The target was the NADH:ubiquinone oxidoreductase NDUFA2/B8 subunit from Moesziomyces.

Target sequence: MSANALTRAFPKALKEVRLHLCQTGQASAGARKFLESNYKPIKQSNPDVPFLVREASGTPARAFARFERGVEKRVELDGLSSADVEKKIGELLSSSA

Starting minibinder sequence: GPDEPYLRINITRDEEDDEVLAWFYLQRGDERELLMLLPAKTYEQAREKAREVARKYREKGYRYRVYVDGEEIDD

All structures and binding effects described here were predicted by computation, not measured.

The first round introduced Glu31Met in the binder's third strand, and the change was computed to be positive for binding. Glutamate had formed a salt bridge with target Arg54 and touched Ala56. Methionine gave up the charge pair and lay against both residues. Arginine has a long hydrocarbon stem, which a flexible nonpolar side chain may cover to advantage. This design became the incumbent.

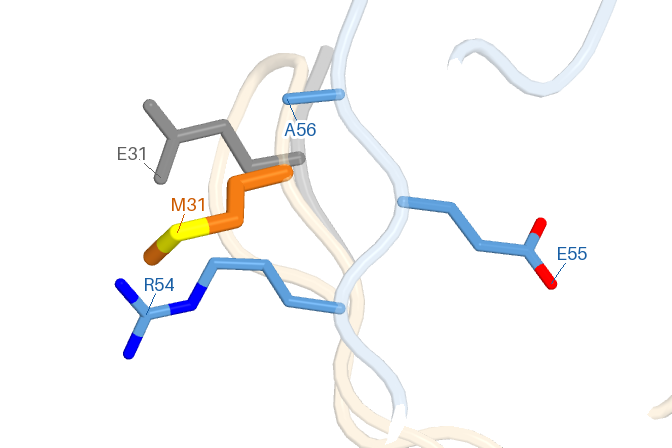
Glu31Met beside target Arg54, Glu55 and Ala56, with the old side chain in gray, the new one in orange and target residues in blue. Each close-up shows one of several predicted models, with close polar atoms joined by dashes; the text counts only contacts that most of the models share.

With Glu16Met, in a binder loop, the predicted complex stayed about as stable as before. Glutamate had no lasting contact with the target, and methionine only grazed Ser37, apparently too little to matter. The incumbent was retained.

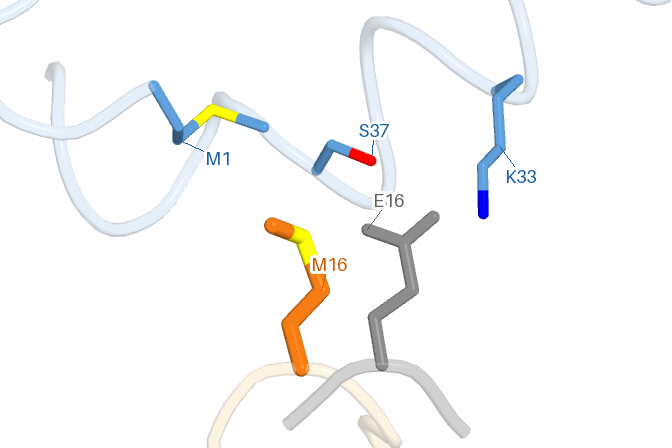
Glu16Met with target Met1, Lys33 and Ser37.

Our model estimated that Leu34Gln, in the third strand, greatly diminished binding. Leucine had rested against target Tyr39 and Val53 while its backbone hydrogen-bonded to that of Val53. With glutamine, the binder could not be placed reliably on the target. A polar amide probably suited this hydrophobic patch poorly, and leucine was kept.

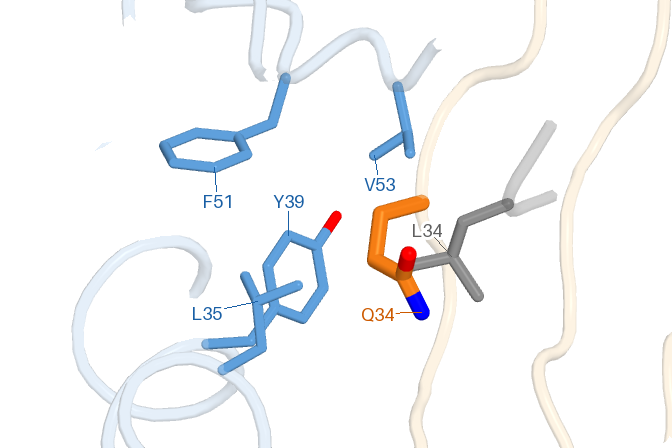
Leu34Gln with target Leu35, Tyr39, Phe51 and Val53.

Carrying Met31Asp, the binder was predicted to bind worse than the incumbent. Aspartate restored a salt bridge to target Arg54 and still touched Ala56, but methionine's packing along the arginine was gone, and binder Glu33 lost its own bridge to Arg54. The new charge pair thus seemed to displace an existing one.

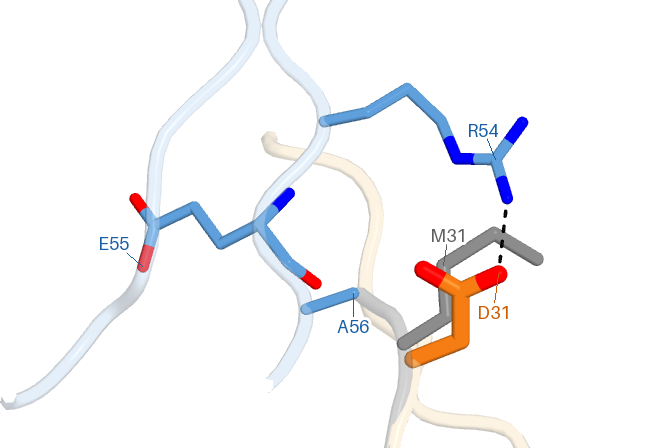
Met31Asp beside target Arg54, Glu55 and Ala56.

Under the Met31Ile variant, the modelled interaction was disfavoured. Isoleucine kept contact with target Arg54 but not Ala56. Binder Asp30 traded its backbone hydrogen bonds to target Gln23 and Ser57 for a different bond to the Ser57 backbone, and binder Trp23 lost touch with target Tyr39. Nonpolar character was evidently not enough, and methionine's longer, unbranched shape may have mattered too.

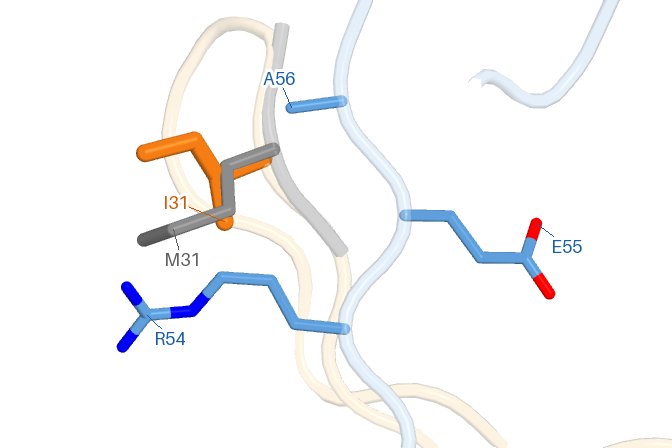
Met31Ile beside target Arg54, Glu55 and Ala56.

Computed against the incumbent, Tyr25Arg in the second strand was roughly neutral for binding. Tyrosine had lain against target Glu55 and hydrogen-bonded to it. Arginine made similar contact and formed a salt bridge, but binder Arg32 lost its bridge to the same glutamate, and the backbone bond between binder Asp30 and target Ser57 disappeared. Gains and losses appeared to cancel, and tyrosine stayed.

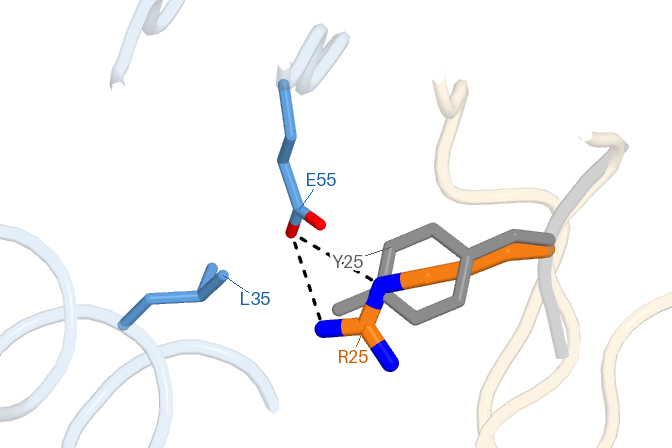
Tyr25Arg with target Leu35 and Glu55.

With Leu21Phe, also in the second strand, the complex was expected to hold about as well as before. Leucine had only brushed target Glu36, whereas the ring settled against it. Binder Asp14 and Asp17 gained salt bridges to target Lys33, and binder Trp23 shifted its contact from target Tyr39 to target Arg32. Lost were the bridge from binder Glu19 to target Lys40 and the backbone bond from binder Asp30 to target Ser57. The rearrangement brought no clear benefit and was not adopted.

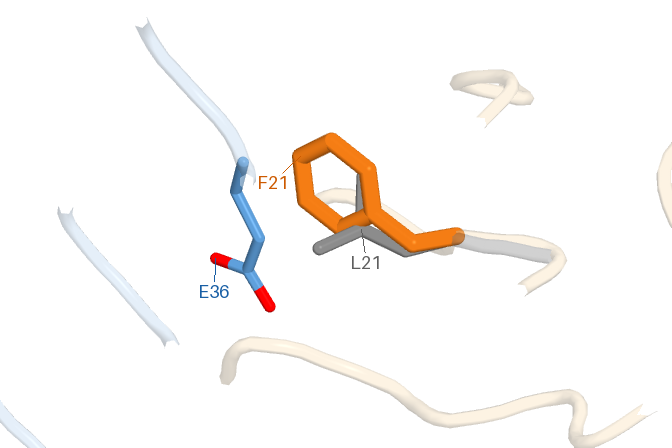
Leu21Phe near target Glu36, with the old binder laid onto the new pose.

Our model estimated that Arg32Asp, in the binder's third strand, sharply diminished binding. Arginine had touched target Gln23 and Glu55, engaging the latter through both a salt bridge and a backbone hydrogen bond. The variant docked differently, with aspartate pairing with target Arg54 instead. Placing a negative charge opposite Glu55 plausibly destabilized the original arrangement.

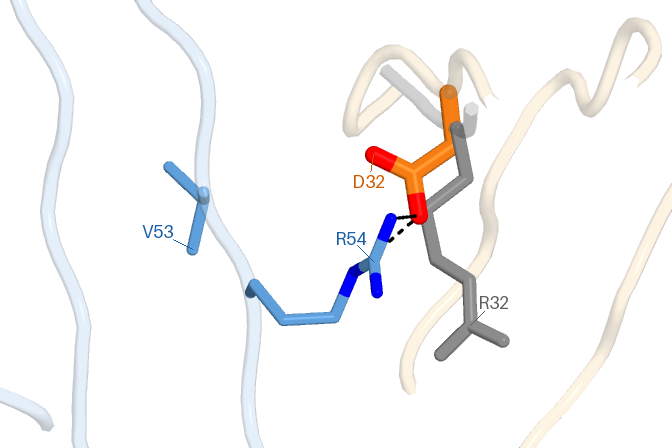
Arg32Asp with target Val53 and Arg54, the old binder laid onto the new pose.

Carrying Trp23Asp in its second strand, the binder was predicted to bind far worse than the incumbent. Tryptophan had spread across Leu35, Glu36 and Tyr39 on the target's helical surface. With aspartate, no dependable bound arrangement emerged. The likely causes were the loss of a broad nonpolar face and the arrival of a negative charge near Glu36.

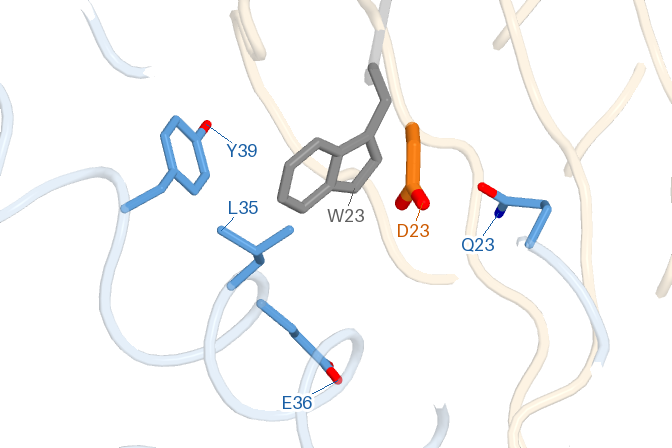
Trp23Asp with target Gln23, Leu35, Glu36 and Tyr39.

Under the Leu21Ile variant, interaction with the target was computed to be less favourable. Isoleucine made fuller contact with target Glu36 than leucine had, but binder Leu37 lost its contact with target Lys40. As with phenylalanine, more nonpolar contact with Glu36 did not help, although the contacts left it unclear why isoleucine fared worse than the ring.

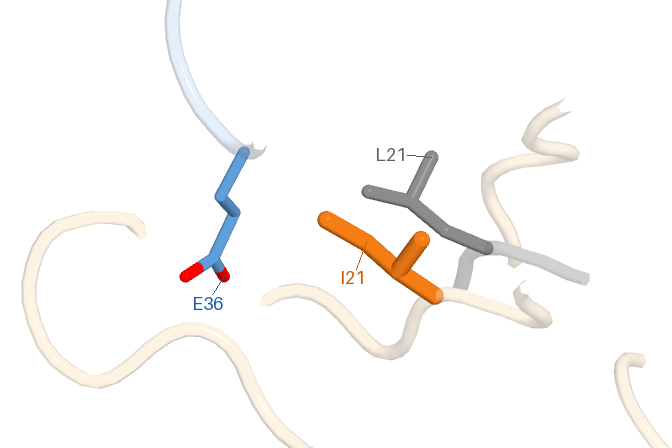
Leu21Ile near target Glu36.

The computed effect of Arg32Ser on the binder was negative for binding. Serine preserved the backbone bond to target Glu55 and added a side-chain hydrogen bond, but lacked arginine's salt bridge and its packing against target Gln23 and Glu55. Binder Met31 also lost contact with target Arg54. The penalty was milder than with aspartate, suggesting that a neutral residue could hold the strands together while a long, positive one did so best.

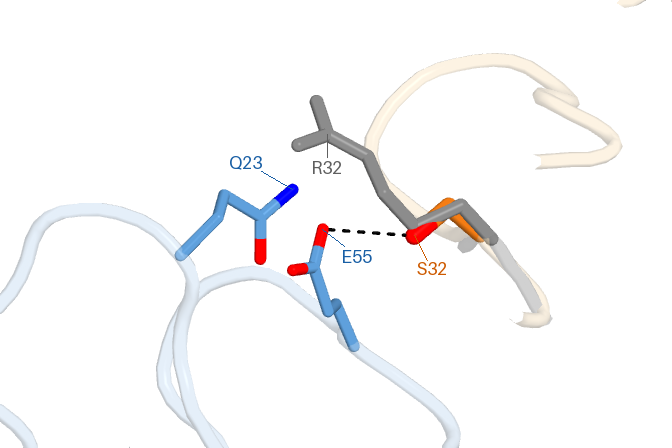
Arg32Ser with target Gln23 and Glu55.

Owing to Glu16Lys, the predicted complex strengthened. Where glutamate had made no persistent contact, lysine lightly touched target Ser37. Methionine had done as much without benefit, so this touch did not explain the gain. Reversing a charge in a very acidic binder loop may have helped, but that remained an inference. This design became the incumbent, carrying Lys16 and Met31.

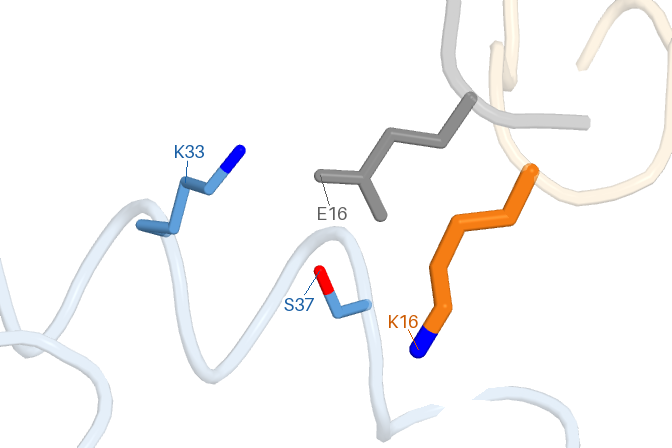
Glu16Lys with target Lys33 and Ser37.

Our model estimated that Glu19Gln, in the same loop, diminished binding. Glutamate's salt bridge with target Lys40 became a neutral hydrogen bond. Because the two side chains are nearly identical in size, the comparison pointed to the negative charge as the useful feature, and glutamate was retained.

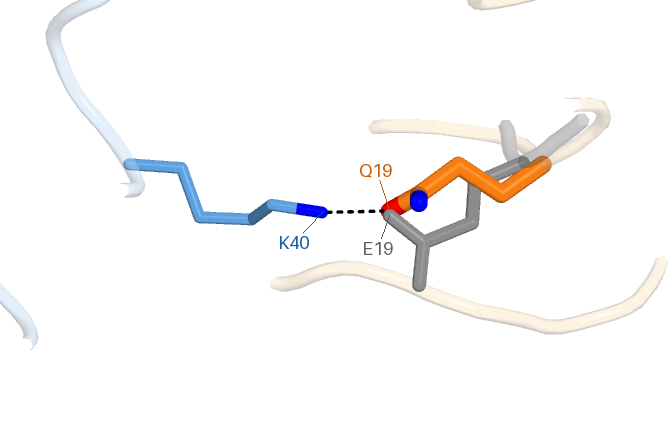
Glu19Gln near target Lys40.

Carrying Leu21Lys, the binder was expected to bind much like the incumbent, in which Leu21 had no consistent contact with the target. Lysine hydrogen-bonded to the backbone of target Glu36, but binder Asp17 lost a salt bridge to target Lys40. One interaction may simply have offset the other, and the change was set aside.

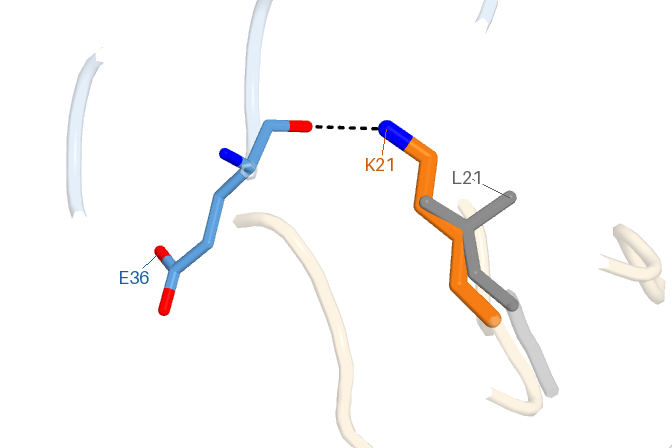
Leu21Lys near target Glu36.

Under the Leu37Tyr variant, altered in the binder's third strand, the modelled interaction was disfavoured. Tyrosine lay against target Tyr39 and Lys40 just as leucine had, but binder Trp23 lost contact with target Leu35. The larger ring found no new partner and may have disturbed the seating of the tryptophan.

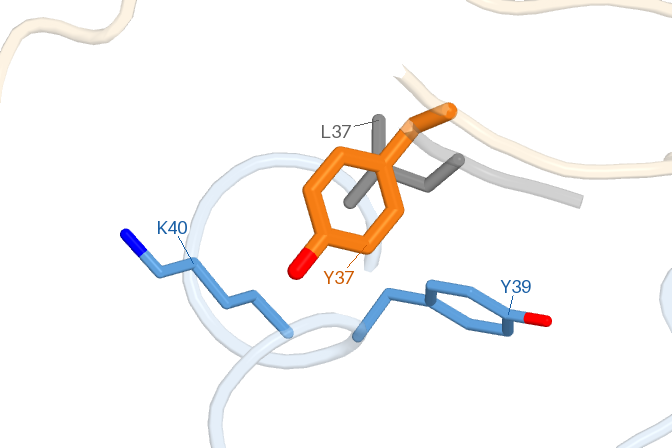
Leu37Tyr with target Tyr39 and Lys40.

Computed against the incumbent, Lys16Ser was negative for binding. Lysine's light touch on target Ser37 vanished, and serine made no regular contact in its place. Since neither short, neutral serine nor long, neutral methionine reproduced lysine's advantage, the positive charge seemed to contribute, though no salt bridge to the target accounted for it.

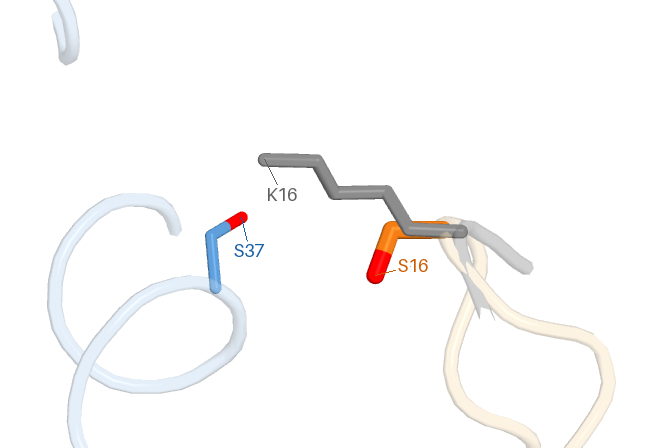
Lys16Ser near target Ser37.

Owing to Leu21Asn, the complex was predicted to strengthen. Leucine had not engaged the target consistently, whereas asparagine hydrogen-bonded to target Lys40. Binder Asp14 also gained a salt bridge to Lys40, and binder Lys16 settled against target Ser37. Unlike phenylalanine, isoleucine or lysine, the small amide could accept a hydrogen bond from Lys40, which probably helped gather the neighbouring acidic loop around it. This design became the incumbent.

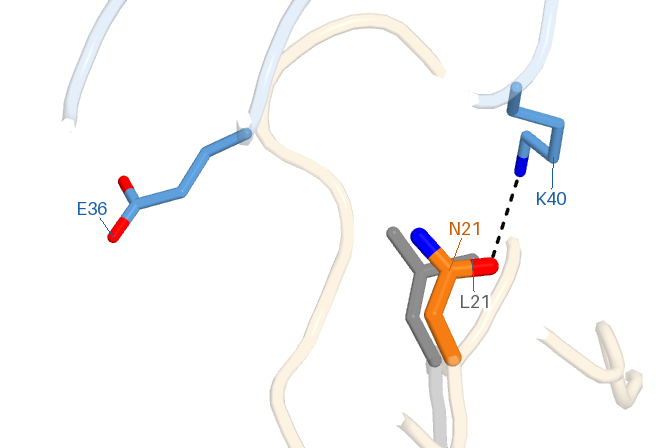
Leu21Asn with target Glu36 and Lys40.

Our model estimated that Tyr25Val greatly diminished binding. Valine kept neither tyrosine's hydrogen bond to target Glu55 nor its packing there. The losses spread, as binder Trp23 parted from target Leu35, binder Arg32 no longer lay along Glu55, and binder Asp30 lost its backbone bond to target Ser57. Given that arginine had been tolerated, the position appeared to need a long side chain with a hydrogen-bond donor.

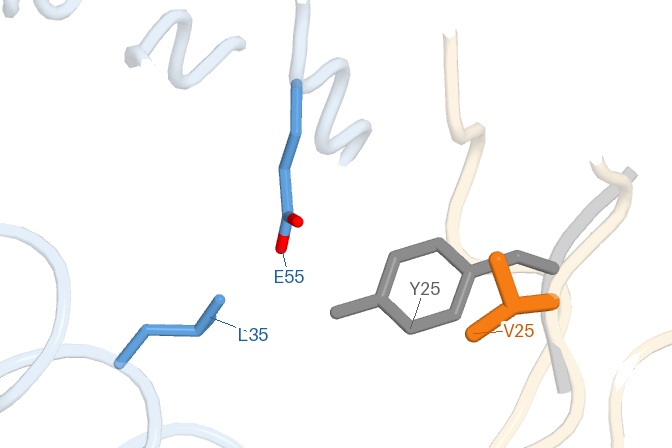
Tyr25Val with target Leu35 and Glu55.

The best design overall combined Glu31Met, Glu16Lys and Leu21Asn. It was predicted to bind far better than the starting design, and its interface was modelled with confidence.

Final sequence: GPDEPYLRINITRDEKDDEVNAWFYLQRGDMRELLMLLPAKTYEQAREKAREVARKYREKGYRYRVYVDGEEIDD

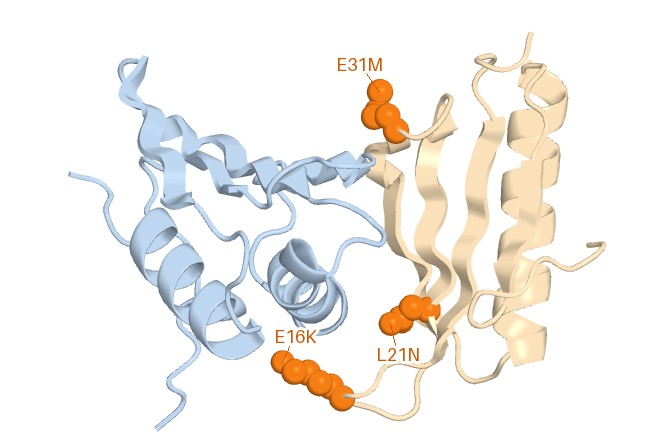
The whole final complex, with the target in pale blue, the binder in pale orange and side chains that differ from the start as orange spheres.

For this target, the predictions favoured a binder that paired its backbone with the target's Val53 to Ser57 stretch, through binder Asp30, Arg32 and Leu34, and covered the adjacent helical surface with nonpolar side chains. Binder Trp23 supplied a broad aromatic face over target Leu35, Glu36 and Tyr39, while binder Leu34 covered target Tyr39 and Val53. The polar replacements tried at these two positions were among the most damaging changes modelled. At binder position 37, leucine was preferred to the bulkier tyrosine.

Target Glu55 was best served by long hydrogen-bond donors, namely arginine at binder position 32 and tyrosine or arginine at 25. Target Arg54 and Ala56 favoured flexible methionine at binder position 31, with binder Glu33 providing the salt bridge. Target Lys40 favoured a cluster of oxygen atoms from binder Asp14, Asp17, Glu19 and Asn21, and lysine did best at binder position 16, beside target Ser37.

The predictions argued against short side chains or a negative charge facing target Glu55, against neutralizing binder Glu19, and against aspartate or branched isoleucine at binder position 31. They also gave little reward to new contacts that came at the expense of existing ones.